Recognition of a YkgJ family protein by a nanobody

A tyrosine on a helix of the target, a YkgJ family cysteine cluster protein from a Bacteroidales bacterium, offers a binder both an aromatic face and a hydroxyl. The binder here is a nanobody. All structures and binding effects described are computed, and none is measured.

Target: MEKENALQNYIKMRDEVDAHCARLYALHSSHLNCGEGCDKCCMDFGIFPVEYYSIIEQASKDLTKGQQQTSEMDCPFLVDHRCVIYAARPIICRTQGLPLLFMGEEGWELSACELNFNQFDFGEFHQENTFPQDRYNSRLYLINKEFIETLAGKPYQPTDLIPLRQLFQKYLKH

Starting nanobody: DVQLVESGGGLVQPGGSLRLSCAASESIKGGDLLAWYRQGPGEQRELVAVILFFKFRDYADSVKGRFTISRDNAKNMVYLLMSNLRPEDTAVYYCNRDTGGPWGQGTQVTVSS

Backbone model:
């Protein structure tokens, strides 16, 4: 019951992230050099347990389509320049390439991919044309904290991350 | 390779205060999740406090209202201000990042009358 609620809260947040990203991709389309098939940012990221379990629930058949990578840093689910778990991607994979806004110690900070926005005036970035990174990072942390409390034996702390490679290795046997 | 070095521990009486420091070898800019952990004698390492970026903070129930985590990017520092210390707070304190990288030596806090 509570496990299902925490996963549903994650999915709702993920849908909000996708809506923000779709709007920002459309808004910034002339300044984005990353598109379909771009794989420069596909790495073996660590993800929160709630994301890990969401991928298992949504994409378990696709986990066997991954491949062993030659570099420990490469994402095992990148095959032929495509993500084989695309619909179930963790949050970090969904915001790649977009201008990210977050609160730093001395005020608002902006992070944007150097490959994108090459002729864009960074002074033109503001709340409505950037992704609100702080807000979603905080929500993801809290959703995950609630989720891990529903797991028997309490196997995780709120700060634990699981490498994407662990998903691949778990399902290598098919 | 960012190294995190803990300091500021010591012996203190119950009800006292200490400020622990965590120095990073490189800039800790951006979206890093930074945390303090502690490990008492014969116990597992437990999460004490988390700071996500610069605004969001979370705490273990046993330290809420007594401990405050903060960071100072200009100095590449993370802090844990501990007040109203109890004997149960006696432990080695560690700081670490969200990726679970290697643990440092830690800094000993001993609360004893």
């Amino acid at each position: 019951m509570e496990k299902e609620n925490a996963l549903q809260n994650y999915i709702k947040m993920r849908d909000e992230v996708d809506a923000h990203c779709a709007r920002l991709y459309a808004l910034h389309s002339s300044h984005l050099n990353c598109g379909e098939g771009c794989d420069k940012c596909c790495m073996d990221f660590g993800i929160f347990p709630v994301e890990y379990y969401s991928i298992i629930e949504q994409a378990s058949k696709d986990l066997t389509k991954g491949q062993q990578q030659t570099s420990e840093m490469d994402c095992p689910f990148l095959v032929d320049h495509r993500c084989v778990i695309y619909a179930a991607r963790p949050i970090i994979c969904r915001t790649q390439g977009l201008p990210l806004l977050f609160m730093g110690e001395e005020g608002w900070e902006l992070s944007a991919c150097e490959l994108n926005f090459n002729q864009f005036d960074f002074g033109e970035f503001h709340q409505e044309n950037t992704f609100p990174q702080d807000r979603y990072n905080s929500r993801l942390y809290l959703i995950n904290k609630e989720f891990i409390e529903t797991l028997a034996g309490k196997p995780y702390q709120p700060t634990d991350l699981i490498p994407l490679r662990q998903l691949f290795q778990k399902y290598l046997k098919h | 390779d960012v190294q995190l070095v803990e300091s500021g521990g010591g012996l203190v009486q119950p009800g006292g205060s200490l400020r622990l420091s965590c120095a990073a070898s490189e800039s800790i800019k951006g979206g890093d999740l930074l945390a303090w952990y502690r490990q008492g004698p014969g116990e597992q390492r437990e999460l004490v406090a988390v700071i996500l970026f610069f605004k969001f903070r979370d705490y273990a129930d046993s330290v809420k209202g007594r401990f405050t985590i903060s960071r100072d990017n200009a100095k590449n520092m993370v802090y844990l201000l501990m007040s109203n210390l109890r004997p149960e707070d006696t432990a080695v304190y560690y700081c670490n990042r969200d990726t679970g990288g290697p643990w440092g030596q830690g800094t000993q806090v001993t609360v004893s009358s």

Numbering runs sequentially along each chain, without an antibody scheme. The tyrosine is the target's Y141, met by the binder's CDR2 loop. Each design swaps binder residues in the template, the best design so far.

If you make L33P in CDR1, predicted binding goes down. Leucine lies against the target's F48, Y141 and T159, whereas the proline design cannot be placed reliably. Proline's shorter reach and constrained backbone may both contribute.

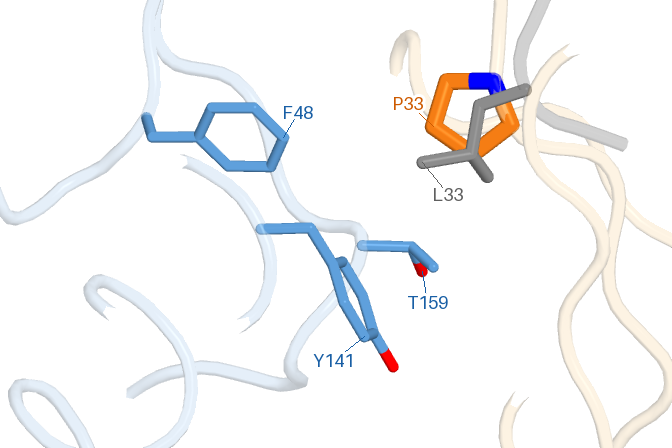
L33P beside target F48, Y141 and T159, with the old side chain gray, the new one orange and target residues blue. The close-ups each come from a single predicted structure, whose polar contacts are dashed; some don't hold up in repeat predictions, and the text doesn't count them.

The complex bearing V50Y+L52H+F53S in CDR2 is likely looser than the template's. The original hydrophobic residues cover the target's Y141, T159, N137, F102 and D134. Their more polar replacements leave the binding geometry uncertain, and no single swap can be blamed.

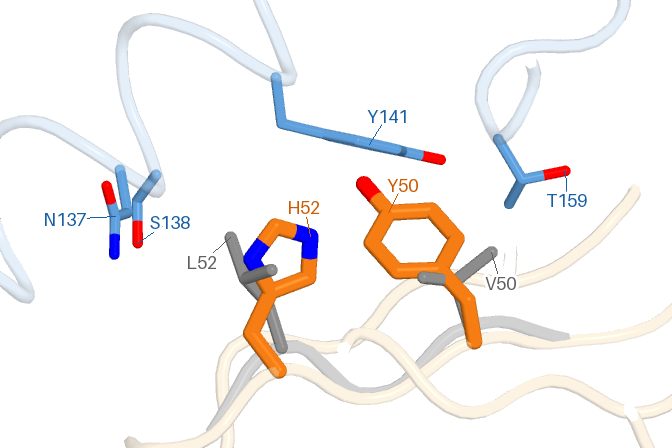
L52H and V50Y, overlaid on the template's pose, near target N137, S138, Y141 and T159.

With L33I+G100L, modelled binding appears enhanced. Isoleucine keeps the target's F48 and T159 but releases Y141. In CDR3, leucine reaches the target's L161 and P163, where glycine made no lasting contact. Burying this nonpolar surface plausibly helps, though the swaps are not separated. Both enter the template.

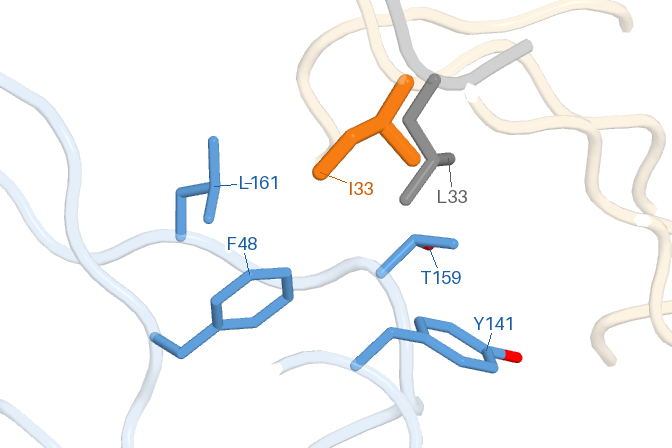
L33I with target F48, Y141, T159 and L161.

Make L52Y, and predicted binding falls. In the template, leucine rests on the target's Y141, and tyrosine keeps that contact while adding N137. The contacts do not explain the loss.

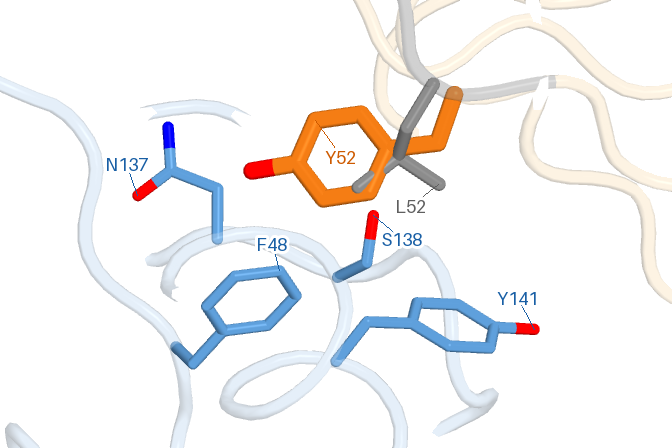
L52Y with target F48, N137, S138 and Y141.

The complex bearing F56W is likely much looser. The CDR2 phenylalanine sits against S138, Y141 and L142 on the target's helix, while tryptophan yields no dependable arrangement. Its larger ring system may not fit there.

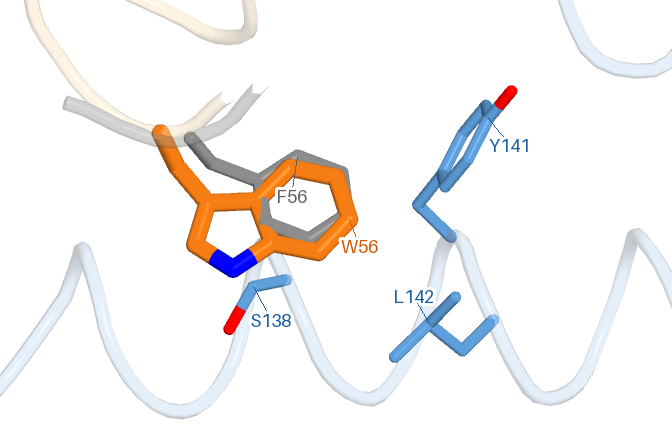
F56W with target S138, Y141 and L142.

In the presence of F54N+F56R+T99N, computed binding appears diminished. N54 leaves the target's G104 and E105 and only grazes M103, while R56 loses Y141 and skims S138 and L142. In CDR3, N99 gains a hydrogen bond to the target's D160, apparently too little to offset the lost aromatic packing.

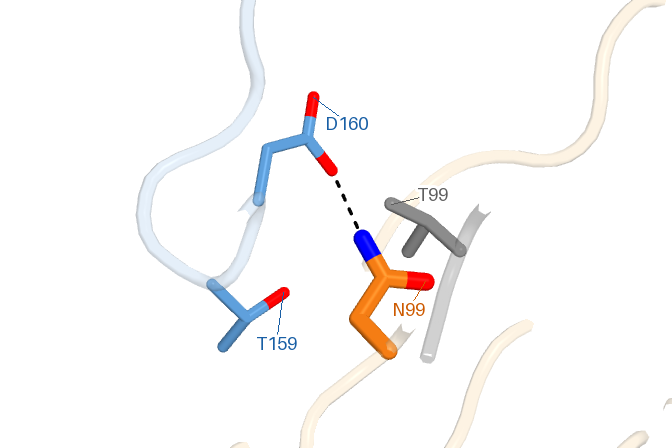
T99N with target T159 and D160.

If you make I33F+D98G, predicted binding goes up. Phenylalanine adds the target's L161 to the contacts with F48 and T159. Glycine, brushing the target's T159, replaces a CDR3 aspartate that had no stable partner. Wider nonpolar coverage or removal of a charge near the target's D160 could be responsible. Both swaps are kept.

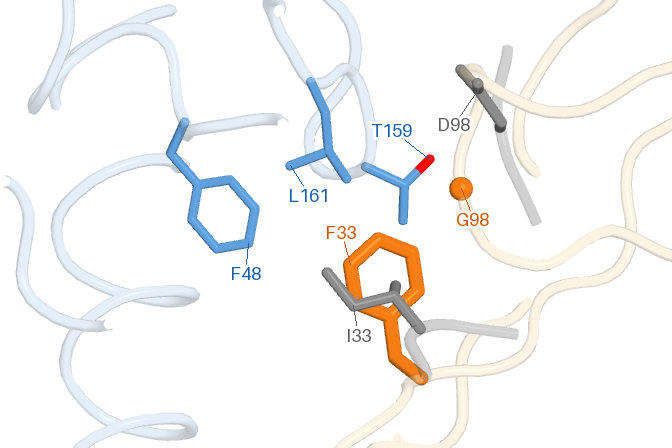
I33F and D98G with target F48, T159 and L161.

The complex bearing G30R+D58E+G98D is likely far looser than the template's. R30 gains a salt bridge to the target's E109. The longer E58 preserves the salt bridge to the target's K145 but loses aspartate's hydrogen bond and packing with Y141. Aspartate also returns at 98, and the binder's T99 trades its bond to the target's L161 backbone for one to D160. The loss cannot be apportioned.

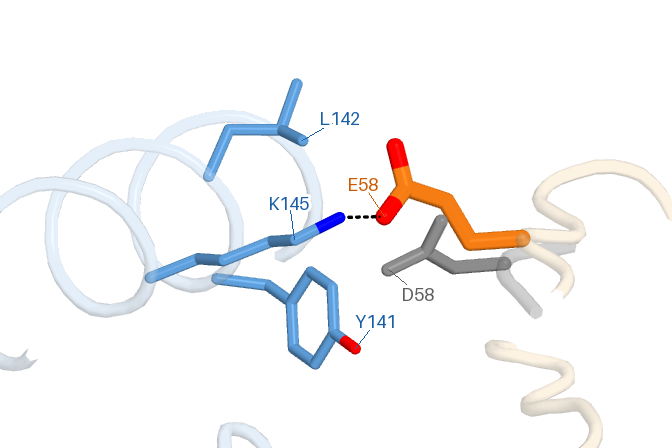
D58E with target Y141, L142 and K145.

With F33Q+L100T, modelled binding appears weakened. Glutamine hydrogen bonds to the backbone of the target's T159 but gives up F48 and L161, and threonine no longer reaches the target's P163. The binder's T99 also loses its backbone partner. Polar groups seem a poor exchange on this hydrophobic patch.

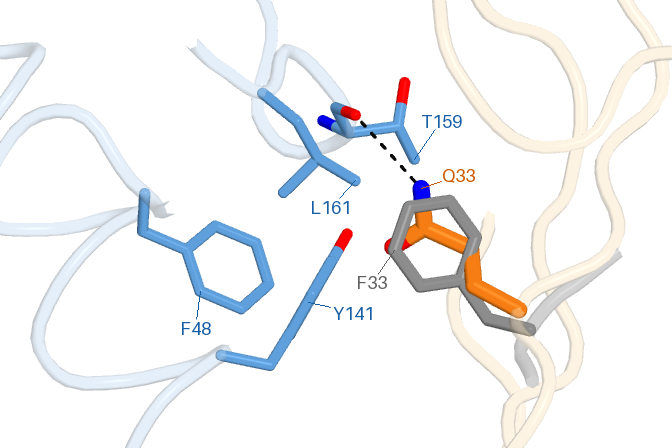
F33Q with target F48, Y141, T159 and L161.

Make G31P+V50I+T99K, and predicted binding drops sharply. P31 shifts glycine's faint contacts from the target's F102 and N137 to I92, while I50 touches the same residues as valine. K99 forms a salt bridge with the target's D160 in place of threonine's bond to the L161 backbone. These contacts hardly explain so large a fall, although proline may distort CDR1.

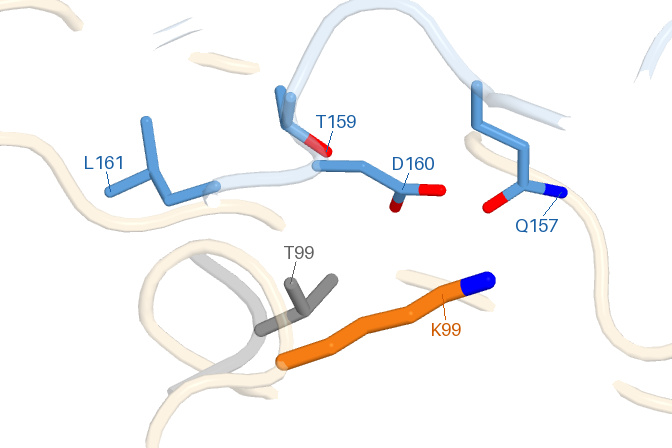
T99K with target Q157, T159, D160 and L161.

The complex bearing G30D+F53I+T99V is likely looser. D30 gains a hydrogen bond to the target's S111, and I53 keeps F102 and D134 but loses N137. V99, lacking threonine's hydroxyl, cannot bond to the target's L161 backbone and also leaves D160, which may account for part of the decline.

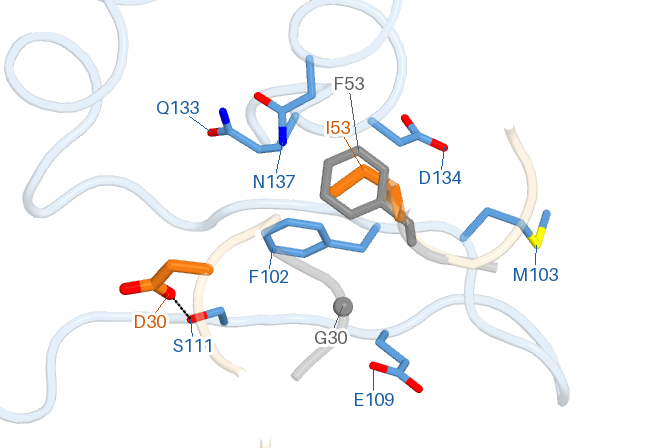
F53I and G30D with target F102, M103, E109, S111, Q133, D134 and N137.

In the presence of F56Y, computed binding appears reduced. Tyrosine still meets the target's Y141 and L142 but loses S138. The added hydroxyl finds no hydrogen bond and may displace the ring.

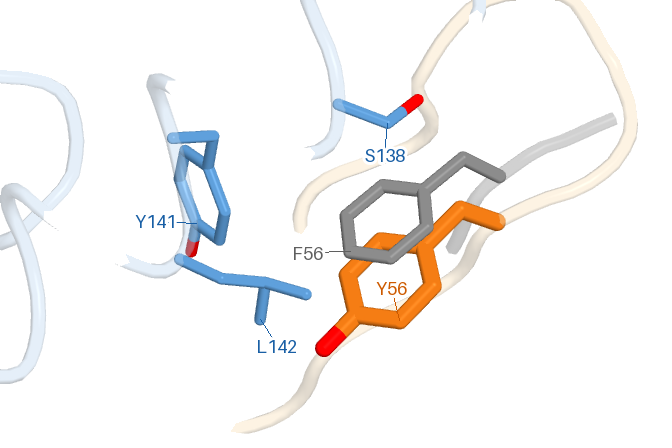
F56Y with target S138, Y141 and L142.

If you make F56P, predicted binding goes down. Proline sustains none of phenylalanine's contacts with the target's helix, probably because it is too short, and the binder's T99 loses its bond to the target's L161.

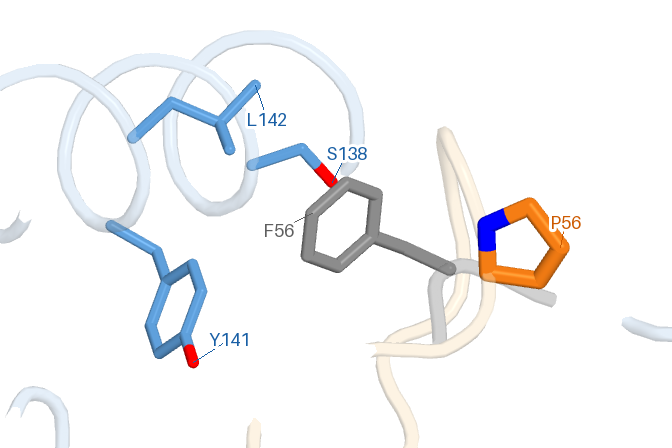
F56P with target S138, Y141 and L142.

The complex bearing F53G is likely tighter than the template's. Glycine surrenders the contacts with the target's F102, D134 and N137, but other binder residues move in: F54 meets the target's F102, K55 meets G104, and the G30 backbone hydrogen bonds to E109. Less bulk or greater flexibility presumably lets the loops settle. The swap is carried forward.

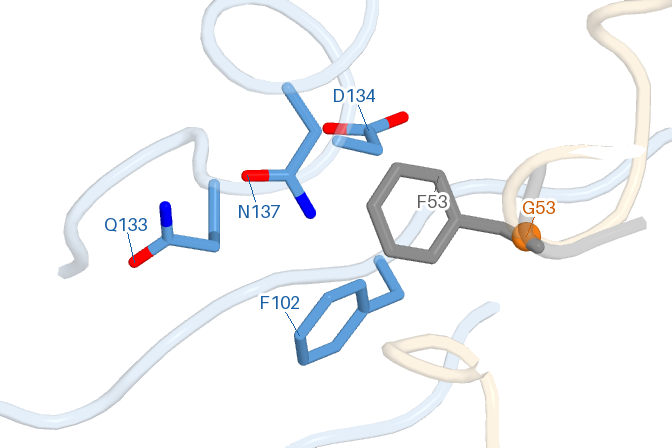
F53G with target F102, Q133, D134 and N137.

With K29A+K55G, modelled binding appears diminished. The lysines lie by acidic parts of the target, K29 lightly at E109 and K55 against G104 and E105, and neither replacement holds a contact. The binder's G30 loses its bond to the target's E109, although G31 gains one to N137. Removing positive charge here is plausibly costly.

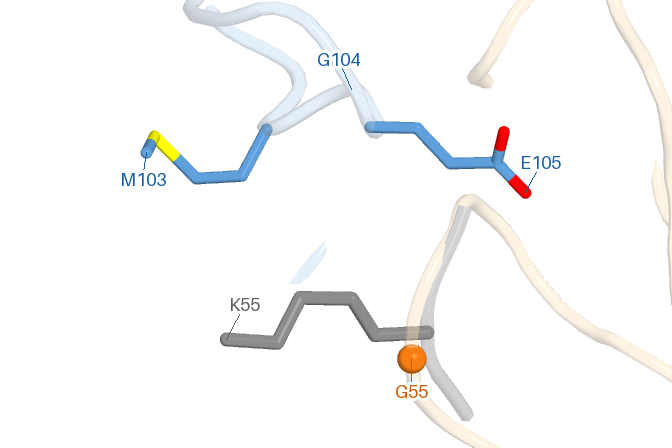
K55G with target M103, G104 and E105.

Make F56L, and predicted binding declines. Leucine touches the target's S138, Y141 and L142 just as phenylalanine does, while the binder's F54 slips off the target's F102. A flat ring may fit this helix better than a branched chain, a difference that contacts alone do not reveal.

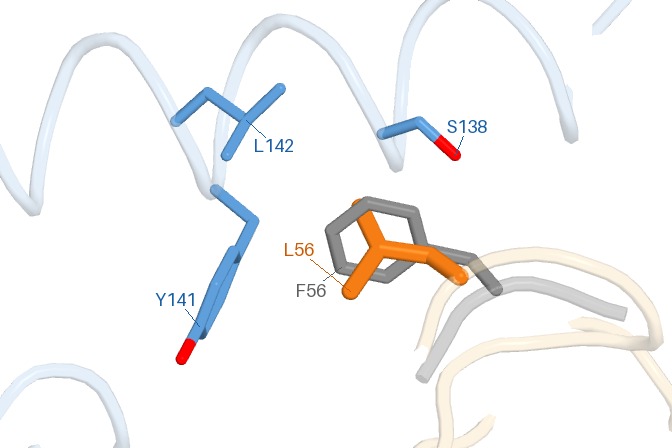
F56L with target S138, Y141 and L142.

The complex bearing G31Y+D32N+F33I is likely tighter. Y31 has no lasting partner, but N32 hydrogen bonds to the target's N137, where aspartate made no contact. I33 covers the target's F48, T159 and L161, whereas F33 in this template reaches only T159. The binder's Y37 also gains a bond to the target's T159 backbone, though G30 and L47 lose hydrogen bonds. The swaps are kept as a group, their separate effects unknown.

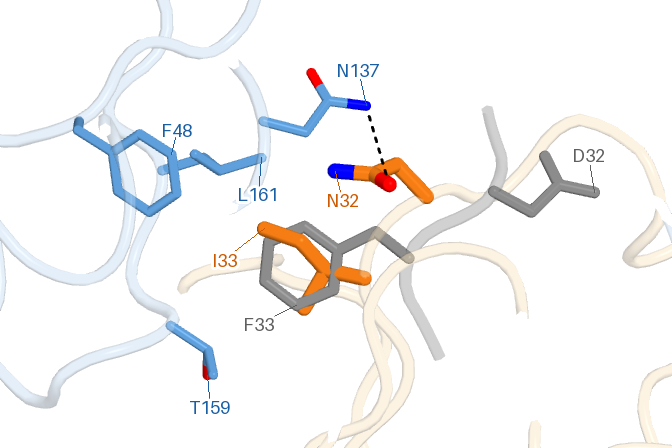
F33I and D32N with target F48, N137, T159 and L161.

This design is the best overall. It carries G31Y+D32N+L33I+F53G+D98G+G100L and is predicted to bind far better than the starting nanobody, with a confidently modelled interface.

Final nanobody: DVQLVESGGGLVQPGGSLRLSCAASESIKGYNILAWYRQGPGEQRELVAVILGFKFRDYADSVKGRFTISRDNAKNMVYLLMSNLRPEDTAVYYCNRGTLGPWGQGTQVTVSS

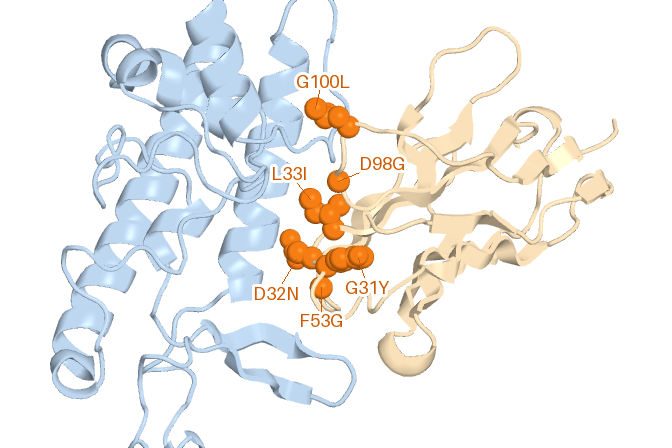
The final complex, with the target pale blue, the binder pale orange and side chains that differ from the start as orange spheres.

The predictions favor a binder that surrounds the target's Y141 with nonpolar V50, L52 and F56, while D58 bonds to that tyrosine and pairs with the target's K145. Phenylalanine is preferred at 56, where tryptophan, tyrosine, proline and leucine each lower predicted binding. The target's F48, T159 and L161 call for a hydrophobic residue at 33, isoleucine or phenylalanine according to context. Framework Y37 and L47 hold the target's loop around P158 and T159.

Along the edges, the models favor glycine at binder position 53, with F54 and K55 kept beside the target's strand at M103 and G104. Asparagine at 32, glycine at 98 and leucine at 100 also feature, though each arrives with other swaps. The predictions counsel against proline at 33, extra bulk at 52, and giving up nonpolar packing for a new hydrogen bond. Even a new salt bridge is no assurance of tighter modelled binding on this surface.